# Changes to a helical minibinder against NOR51B_33

A single arginine supplied the only charge on a site otherwise made of nonpolar and amide side chains, set on helices and an adjoining loop. The site belonged to the UPF0102 protein NOR51B_33 from Cellvibrionales, and the partner was an 84-residue minibinder. Every structure and every shift in binding described here was computed from modelled interfaces, not measured.

Target sequence: MRSEGNQWEIKAASFLRGHGLTIIVQNFTCPFGEIDLIGDDQGVIVFVEVRKRKRSRFGNAASSVGRAKQKKIIRSAAFYLQQHGAMADTHCRFDVIAYDVGADDPDTPKWLRSAFSANAMAHGYQTQ

Starting binder: PPLTEAELKEKQALEVAAEVEAMVDEIRPRVPSMSPGEKAAAHEALKDAFGRVDDAKLGLEEPIPRLNATLKQVADLLIYIANS

Backbone model:
Amino acid sequence: MRSEGNQWEIKAASFLRGHGLTIIVQNFTCPFGEIDLIGDDQGVIVFVEVRKRKRSRFGNAASSVGRAKQKKIIRSAAFYLQQHGAMADTHCRFDVIAYDVGADDPDTPKWLRSAFSANAMAHGYQTQ
Amino acid sequence: PPLTEAELKEKQALEVAAEVEAMVDEIRPRVPSMSPGEKAAAHEALKDAFGRVDDAKLGLEEPIPRLNATLKQVADLLIYIANS
């Protein structure tokens, strides 16, 4: 267990609460991987990846999560929803909270709502 | 009349679900008597099965409640084995 990683997740949770999200789970672990935060935004389940990185002129602020990591998060979210009684009409999304190490205001992250999607995940829980 | 593409995908998805449900039904009663190695093998097989059902669900135009039920059965068993 690394206290530095936990620190950024704690910061992100406080930030999201300050913007109206209810935080359900921090550091969800399942057979398919981990999800940093799971929250509820007015009935929408939000799966949050928290990232920290040093700014790079080639890594243009893109707080993008690589496709392999996206697949793990999406599969872990599917596992979470099946274990926590997701209703047929449950909507979900995948957000990213990105902190720039060395930024002028290191406590204020970039919040990327719906940073990536899984059509069947969203459809399976949103359209039933 | 012949099946549409959507109906064929639904049929194939239901076949995967039935296969996985049979796997779950076979494994579940044996968990109390499994060795650690048997539990690890069952756990990996069930992870693969979860992925197969989840992938089949991704291919559908309309949700099928049975696929969610199958996914839940697999997820429940994965947790049971981990806690056993």

The binder faced the target with its helices 2 and 3. A script chose the changes, and each step was built on and compared with the current lead, initially the starting binder. Changes always refer to binder residues.

## Step 1: K47Q/D54P

With K47Q/D54P in place, the binder was predicted to fall far behind the current lead, and no reliable pose emerged. On helix 2, K47 had rested against target P31 and F32 and hydrogen-bonded to the P31 backbone, while D54 had formed a salt bridge with target R75. Glutamine shortens the reach to the loop and proline disrupts helices, so either could have been responsible.

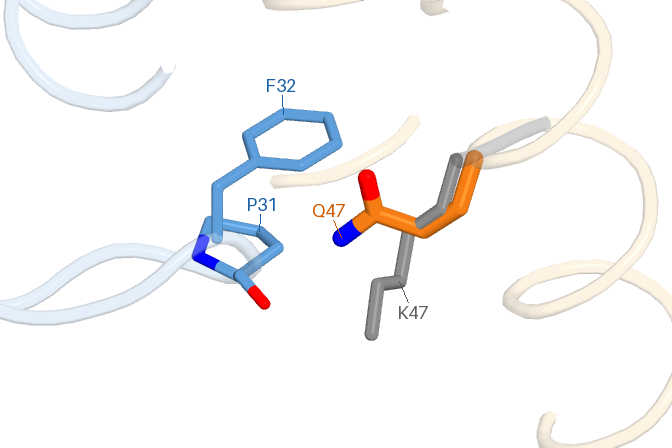
K47Q laid onto the earlier design's pose near target P31 and F32, with the old side chain gray, the new one orange and target residues blue. These views use one predicted model apiece and draw its polar contacts as dashes; the text counts only contacts that most of the models share.

## Step 2: F50W/K72R

Given F50W/K72R, the model expected diminished binding. W50 on helix 2 kept the phenylalanine's contacts with target F32, R75, A78 and F79 and also reached Q82. On helix 3, K72 had only grazed target Q82 and Q83, whereas R72 hydrogen-bonded to the Q82 backbone. However, binder D54 stopped packing on target R75, binder D76 lost its hydrogen bond to target Q83, and binder I79 left target F79. The larger side chains may have displaced their neighbours.

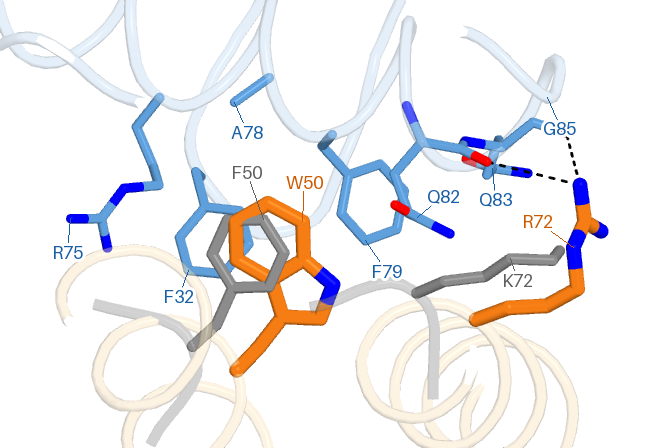
F50W/K72R with target F32, R75, A78, F79, Q82 and Q83.

## Step 3: D25E

Variant D25E showed a predicted loss in affinity. Neither acid made steady target contact from this position on helix 1, so the contacts did not explain the result.

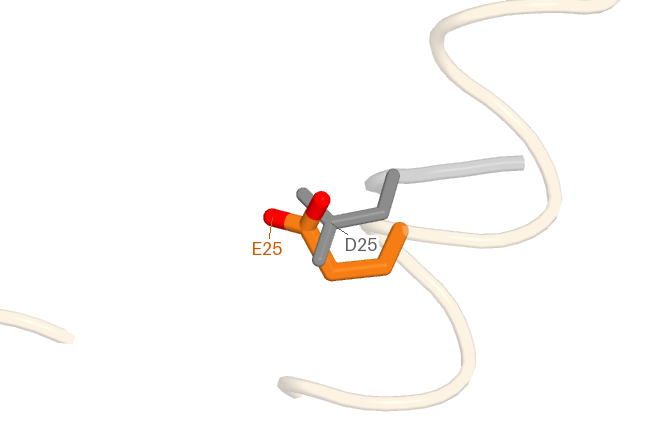
D25E, with no target residue close enough to draw.

## Step 4: L78N

For the L78N variant, computed affinity declined steeply, with no trustworthy pose. L78 on helix 3 had only brushed target P31, F32 and F79. Even so, a polar amide probably suited those nonpolar rings poorly, and asparagine is also a weaker helix former than leucine.

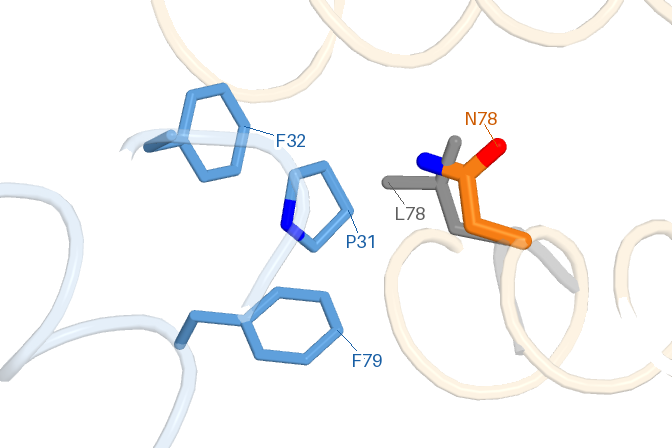
L78N laid onto the earlier design's pose beside target P31, F32 and F79.

## Step 5: N68Q

The predicted effect of N68Q was strongly unfavorable, and the model could not place the binder confidently. N68 on helix 3 had hydrogen-bonded to target Q82. Glutamine carries the same amide one carbon farther out, which suggested that length mattered here as well as polarity.

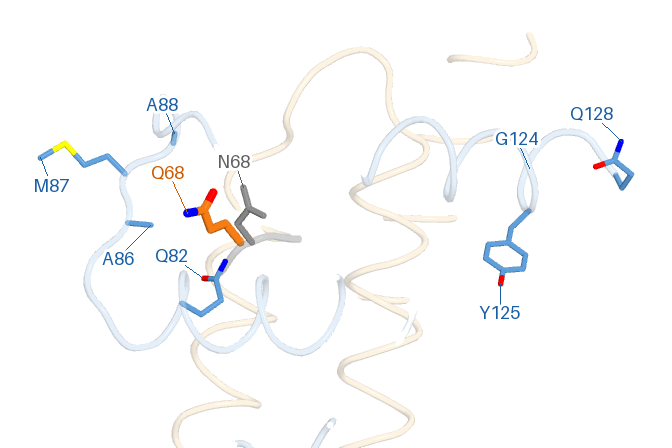
N68Q with target Q82, A86, M87, A88 and Y125.

## Step 6: K47E/K57Q

With K47E/K57Q, the binder appeared in the model to underperform the current lead by a wide margin, and its pose was uncertain. Glutamate cannot donate the hydrogen bond that K47 had given to the backbone of target P31. That was a plausible cause, though K57, a helix 2 residue just skimming target Q82, had changed too.

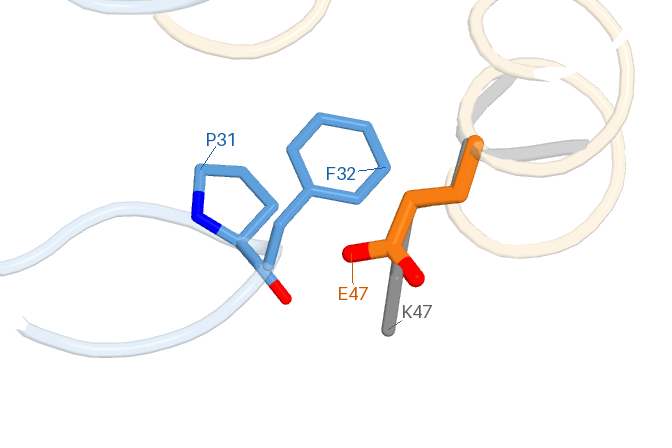
K47E laid onto the earlier design's pose next to target P31 and F32.

## Step 7: D54E/L58V

Given D54E/L58V, the model expected essentially unaltered binding. E54 gave up the aspartate's packing and salt bridge with target R75 and lay against A78 instead. V58 on helix 2 met target A120, where leucine had made no steady contact.

Elsewhere, binder F50 left target R75, the backbone of binder G51 hydrogen-bonded to that arginine, and binder K57 and P63 reached target A120 and H123, respectively. Gains and losses seemed to cancel, and the starting binder remained the current lead.

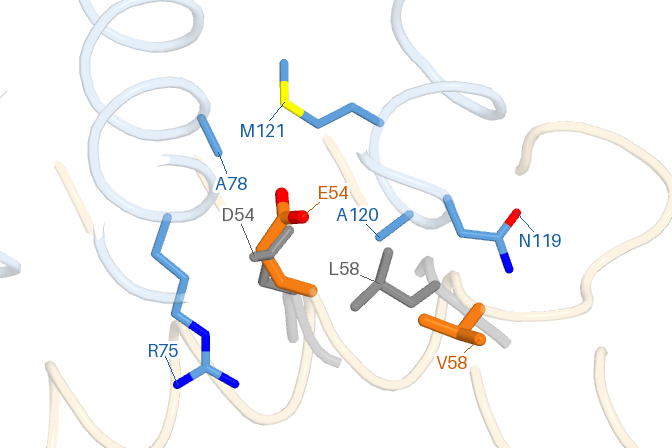
D54E/L58V with target R75, A78, N119, A120 and M121.

## Step 8: I79V

Variant I79V gave a predicted gain in affinity and became the current lead. Binder I79 on helix 3 had packed against target F79 and Q83, which the shorter valine hardly reached. Removing a carbon may have let the helix settle more comfortably, though the contacts alone did not account for the gain.

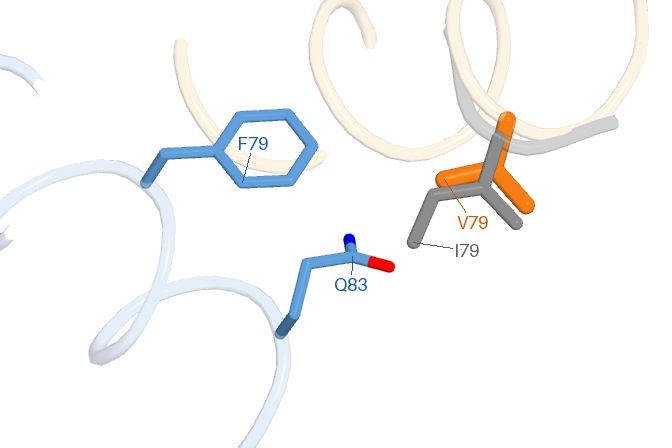
I79V beside target F79 and Q83.

## Step 9: N83R

For N83R, added to the I79V lead, modelled affinity dropped sharply. Neither side chain at this helix 3 position touched the target steadily, but binder L78 lost its packing against target F32. Any effect of the long, charged arginine was therefore probably indirect.

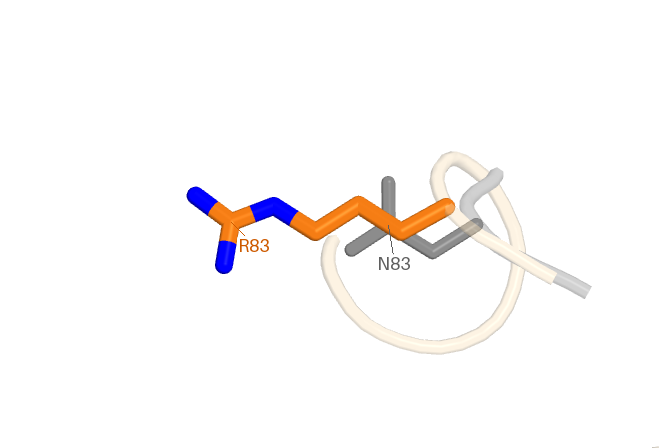
N83R, with no target residue near enough to show.

## Step 10: K47F/K57I

K47F/K57I was computed to be highly unfavorable for binding and yielded no dependable pose. Phenylalanine might in principle pack on target P31 and F32, but it cannot replace the lysine's backbone hydrogen bond. Isoleucine meanwhile removed a charge near target Q82. As with the earlier K47 variants, the second change prevented assigning blame.

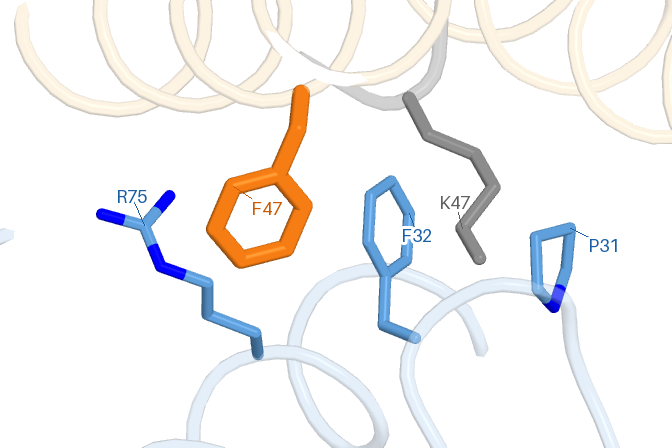
K47F with target P31, F32 and R75.

## Step 11: D55L/N68I

With D55L/N68I in place, the binder was predicted to trail the current lead badly, and no convincing complex was found. D55 on helix 2 had formed a salt bridge with target R75, and N68 had hydrogen-bonded to target Q82. Hydrocarbon side chains can do neither. Since N68Q alone had been damaging, this step could not establish how much D55 mattered.

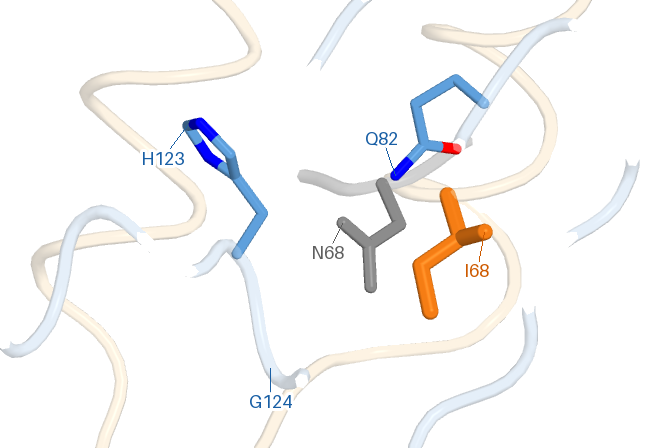
N68I with target Q82, H123 and G124.

## Step 12: F50K

Given F50K, the model expected greatly diminished binding and settled on no clear pose. F50 had sat among target F32, R75, A78 and F79. Lysine likely failed to fill this largely nonpolar space, while bringing a positive charge close to the arginine.

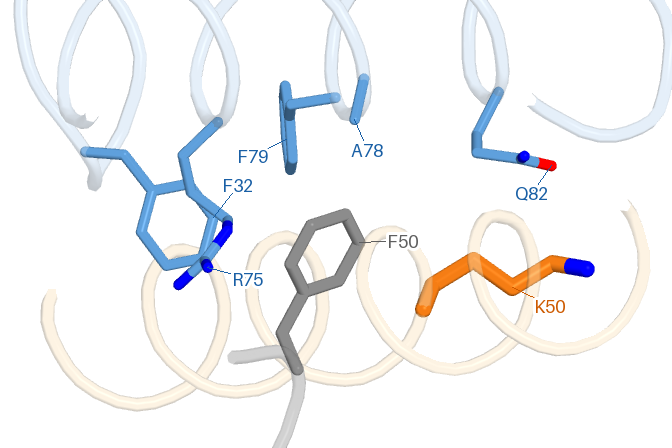
F50K laid onto the earlier design's pose among target F32, R75, A78, F79 and Q82.

## Step 13: V16L

Variant V16L showed no real change in predicted affinity and was not kept. Both side chains on helix 1 lacked steady target contact. Binder F50 gained packing against target Q82, without evident benefit.

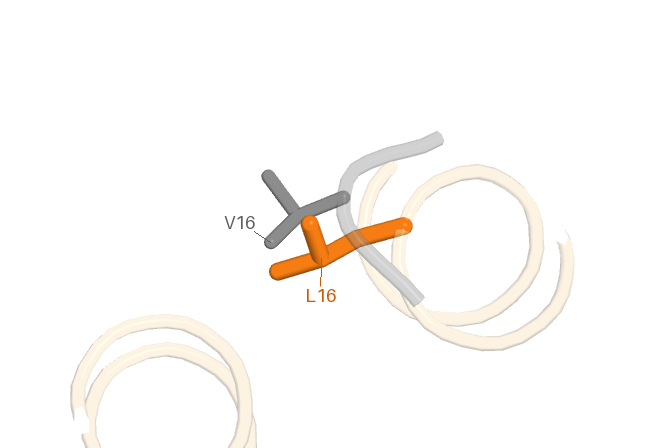
V16L, with no target residue within drawing distance.

## Step 14: G51I/K57Q

For the G51I/K57Q variant, predicted affinity fell heavily. G51 on helix 2 had scarcely met target R75, whereas I51 packed on both F32 and R75. Q57 lay against target A122 and H123, in place of the lysine's slight contact with Q82. Binder L58 also reached target H123, and binder P63 reached M121 and G124.

The added contact did not explain the loss. Bulk in place of glycine may have forced a poorer fit, but every variant that replaced K57 had also fared badly.

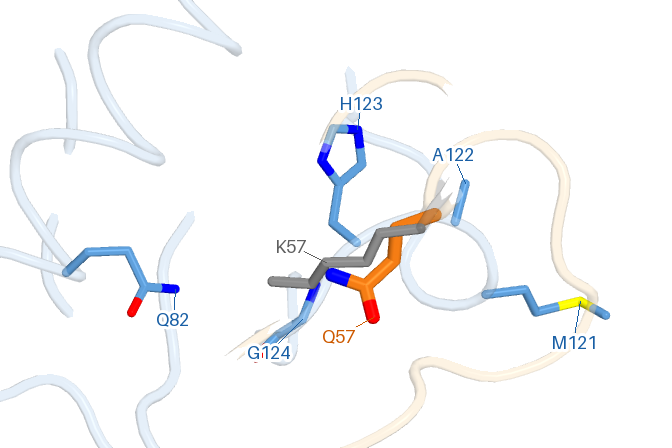
K57Q with target Q82, M121, A122, H123 and G124.

## Step 15: D76A/L78Q

The computed effect of D76A/L78Q was severely unfavorable, leaving the pose in doubt. Alanine removed the group through which D76 on helix 3 had hydrogen-bonded to target Q83. Binder L78, which in the current lead packed against target P31, F32 and F79, became polar. The result echoed L78N, although losing D76 could have contributed.

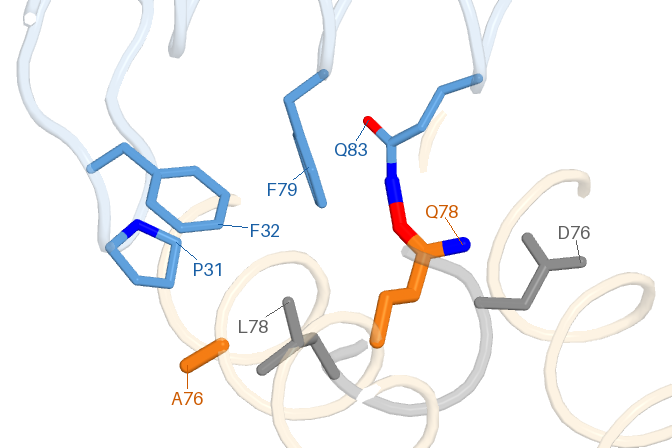
D76A/L78Q with target P31, F32, F79 and Q83.

## Step 16: M23Q/D54L

With M23Q/D54L in place, the binder was predicted to outbind the current lead, and both changes were kept. Position 23 on helix 1 made no steady target contact before or after. L54 gave up the aspartate's salt bridge but packed on target I74, R75 and A78, while binder F50 drew away from R75.

Leucine plausibly suited the nonpolar surface around the arginine, whose charge was still paired with binder D55. Neither change was tested alone, so the credit could not be divided.

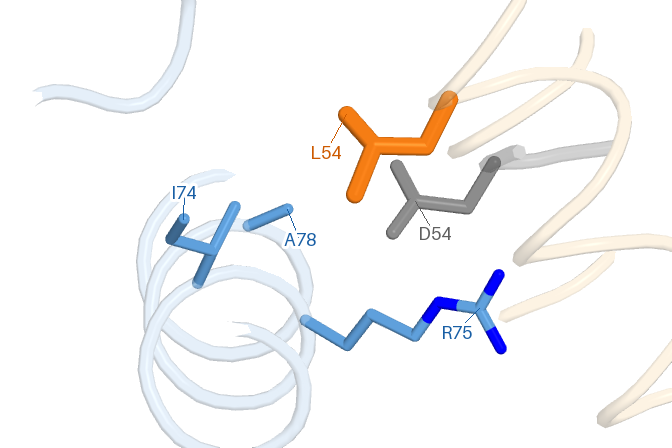
D54L against target I74, R75 and A78.

## The resulting design

The best design overall carried M23Q/D54L/I79V. Its predicted binding was far better than that of the starting binder, and its interface was modelled with confidence.

Final binder: PPLTEAELKEKQALEVAAEVEAQVDEIRPRVPSMSPGEKAAAHEALKDAFGRVLDAKLGLEEPIPRLNATLKQVADLLVYIANS

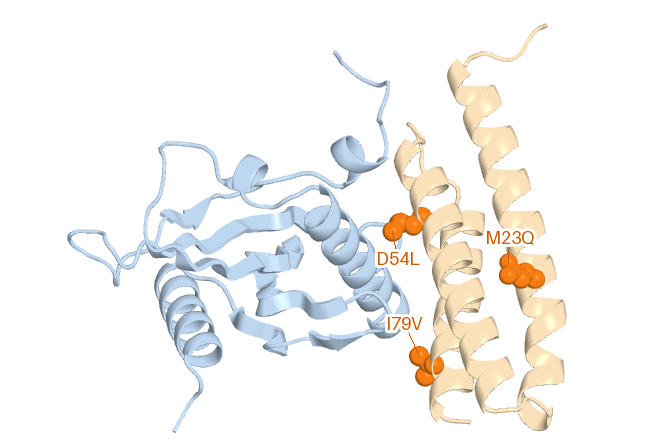
The whole final complex, with the target pale blue, the binder pale orange and side chains that differ from the start as orange spheres.

## What the predictions favored

The predictions favored nonpolar cover over the middle of the site. Binder F50 sat against target F32, A78 and F79, and binder L78 against F32 and F79. Leucine at binder position 54 covered target I74, R75 and A78, with L58 reaching A118 and A122. Along helix 3, binder L71 met target Q82 and binder A75 met F79 and Q83, while valine was preferred to isoleucine at binder position 79.

Polar partners surrounded this core. Binder K47 hydrogen-bonded to the backbone of target P31, with binder H43 packed alongside. Binder D55 paired with target R75, and binder D76 with target Q83. K47, D55 and D76 seemed worth preserving, though each was replaced only alongside another change. Asparagine was favored at binder position 68, even without a steady contact in the final model.

The clearest things to avoid were lysine at binder position 50, an amide at 78, a longer amide at 68 and arginine at 83. Variants with extra bulk at 50 or 51, or proline at 54, also fared worse, though only tested in pairs. More contact did not reliably bring better predicted binding, and positions away from the interface were not always free to change.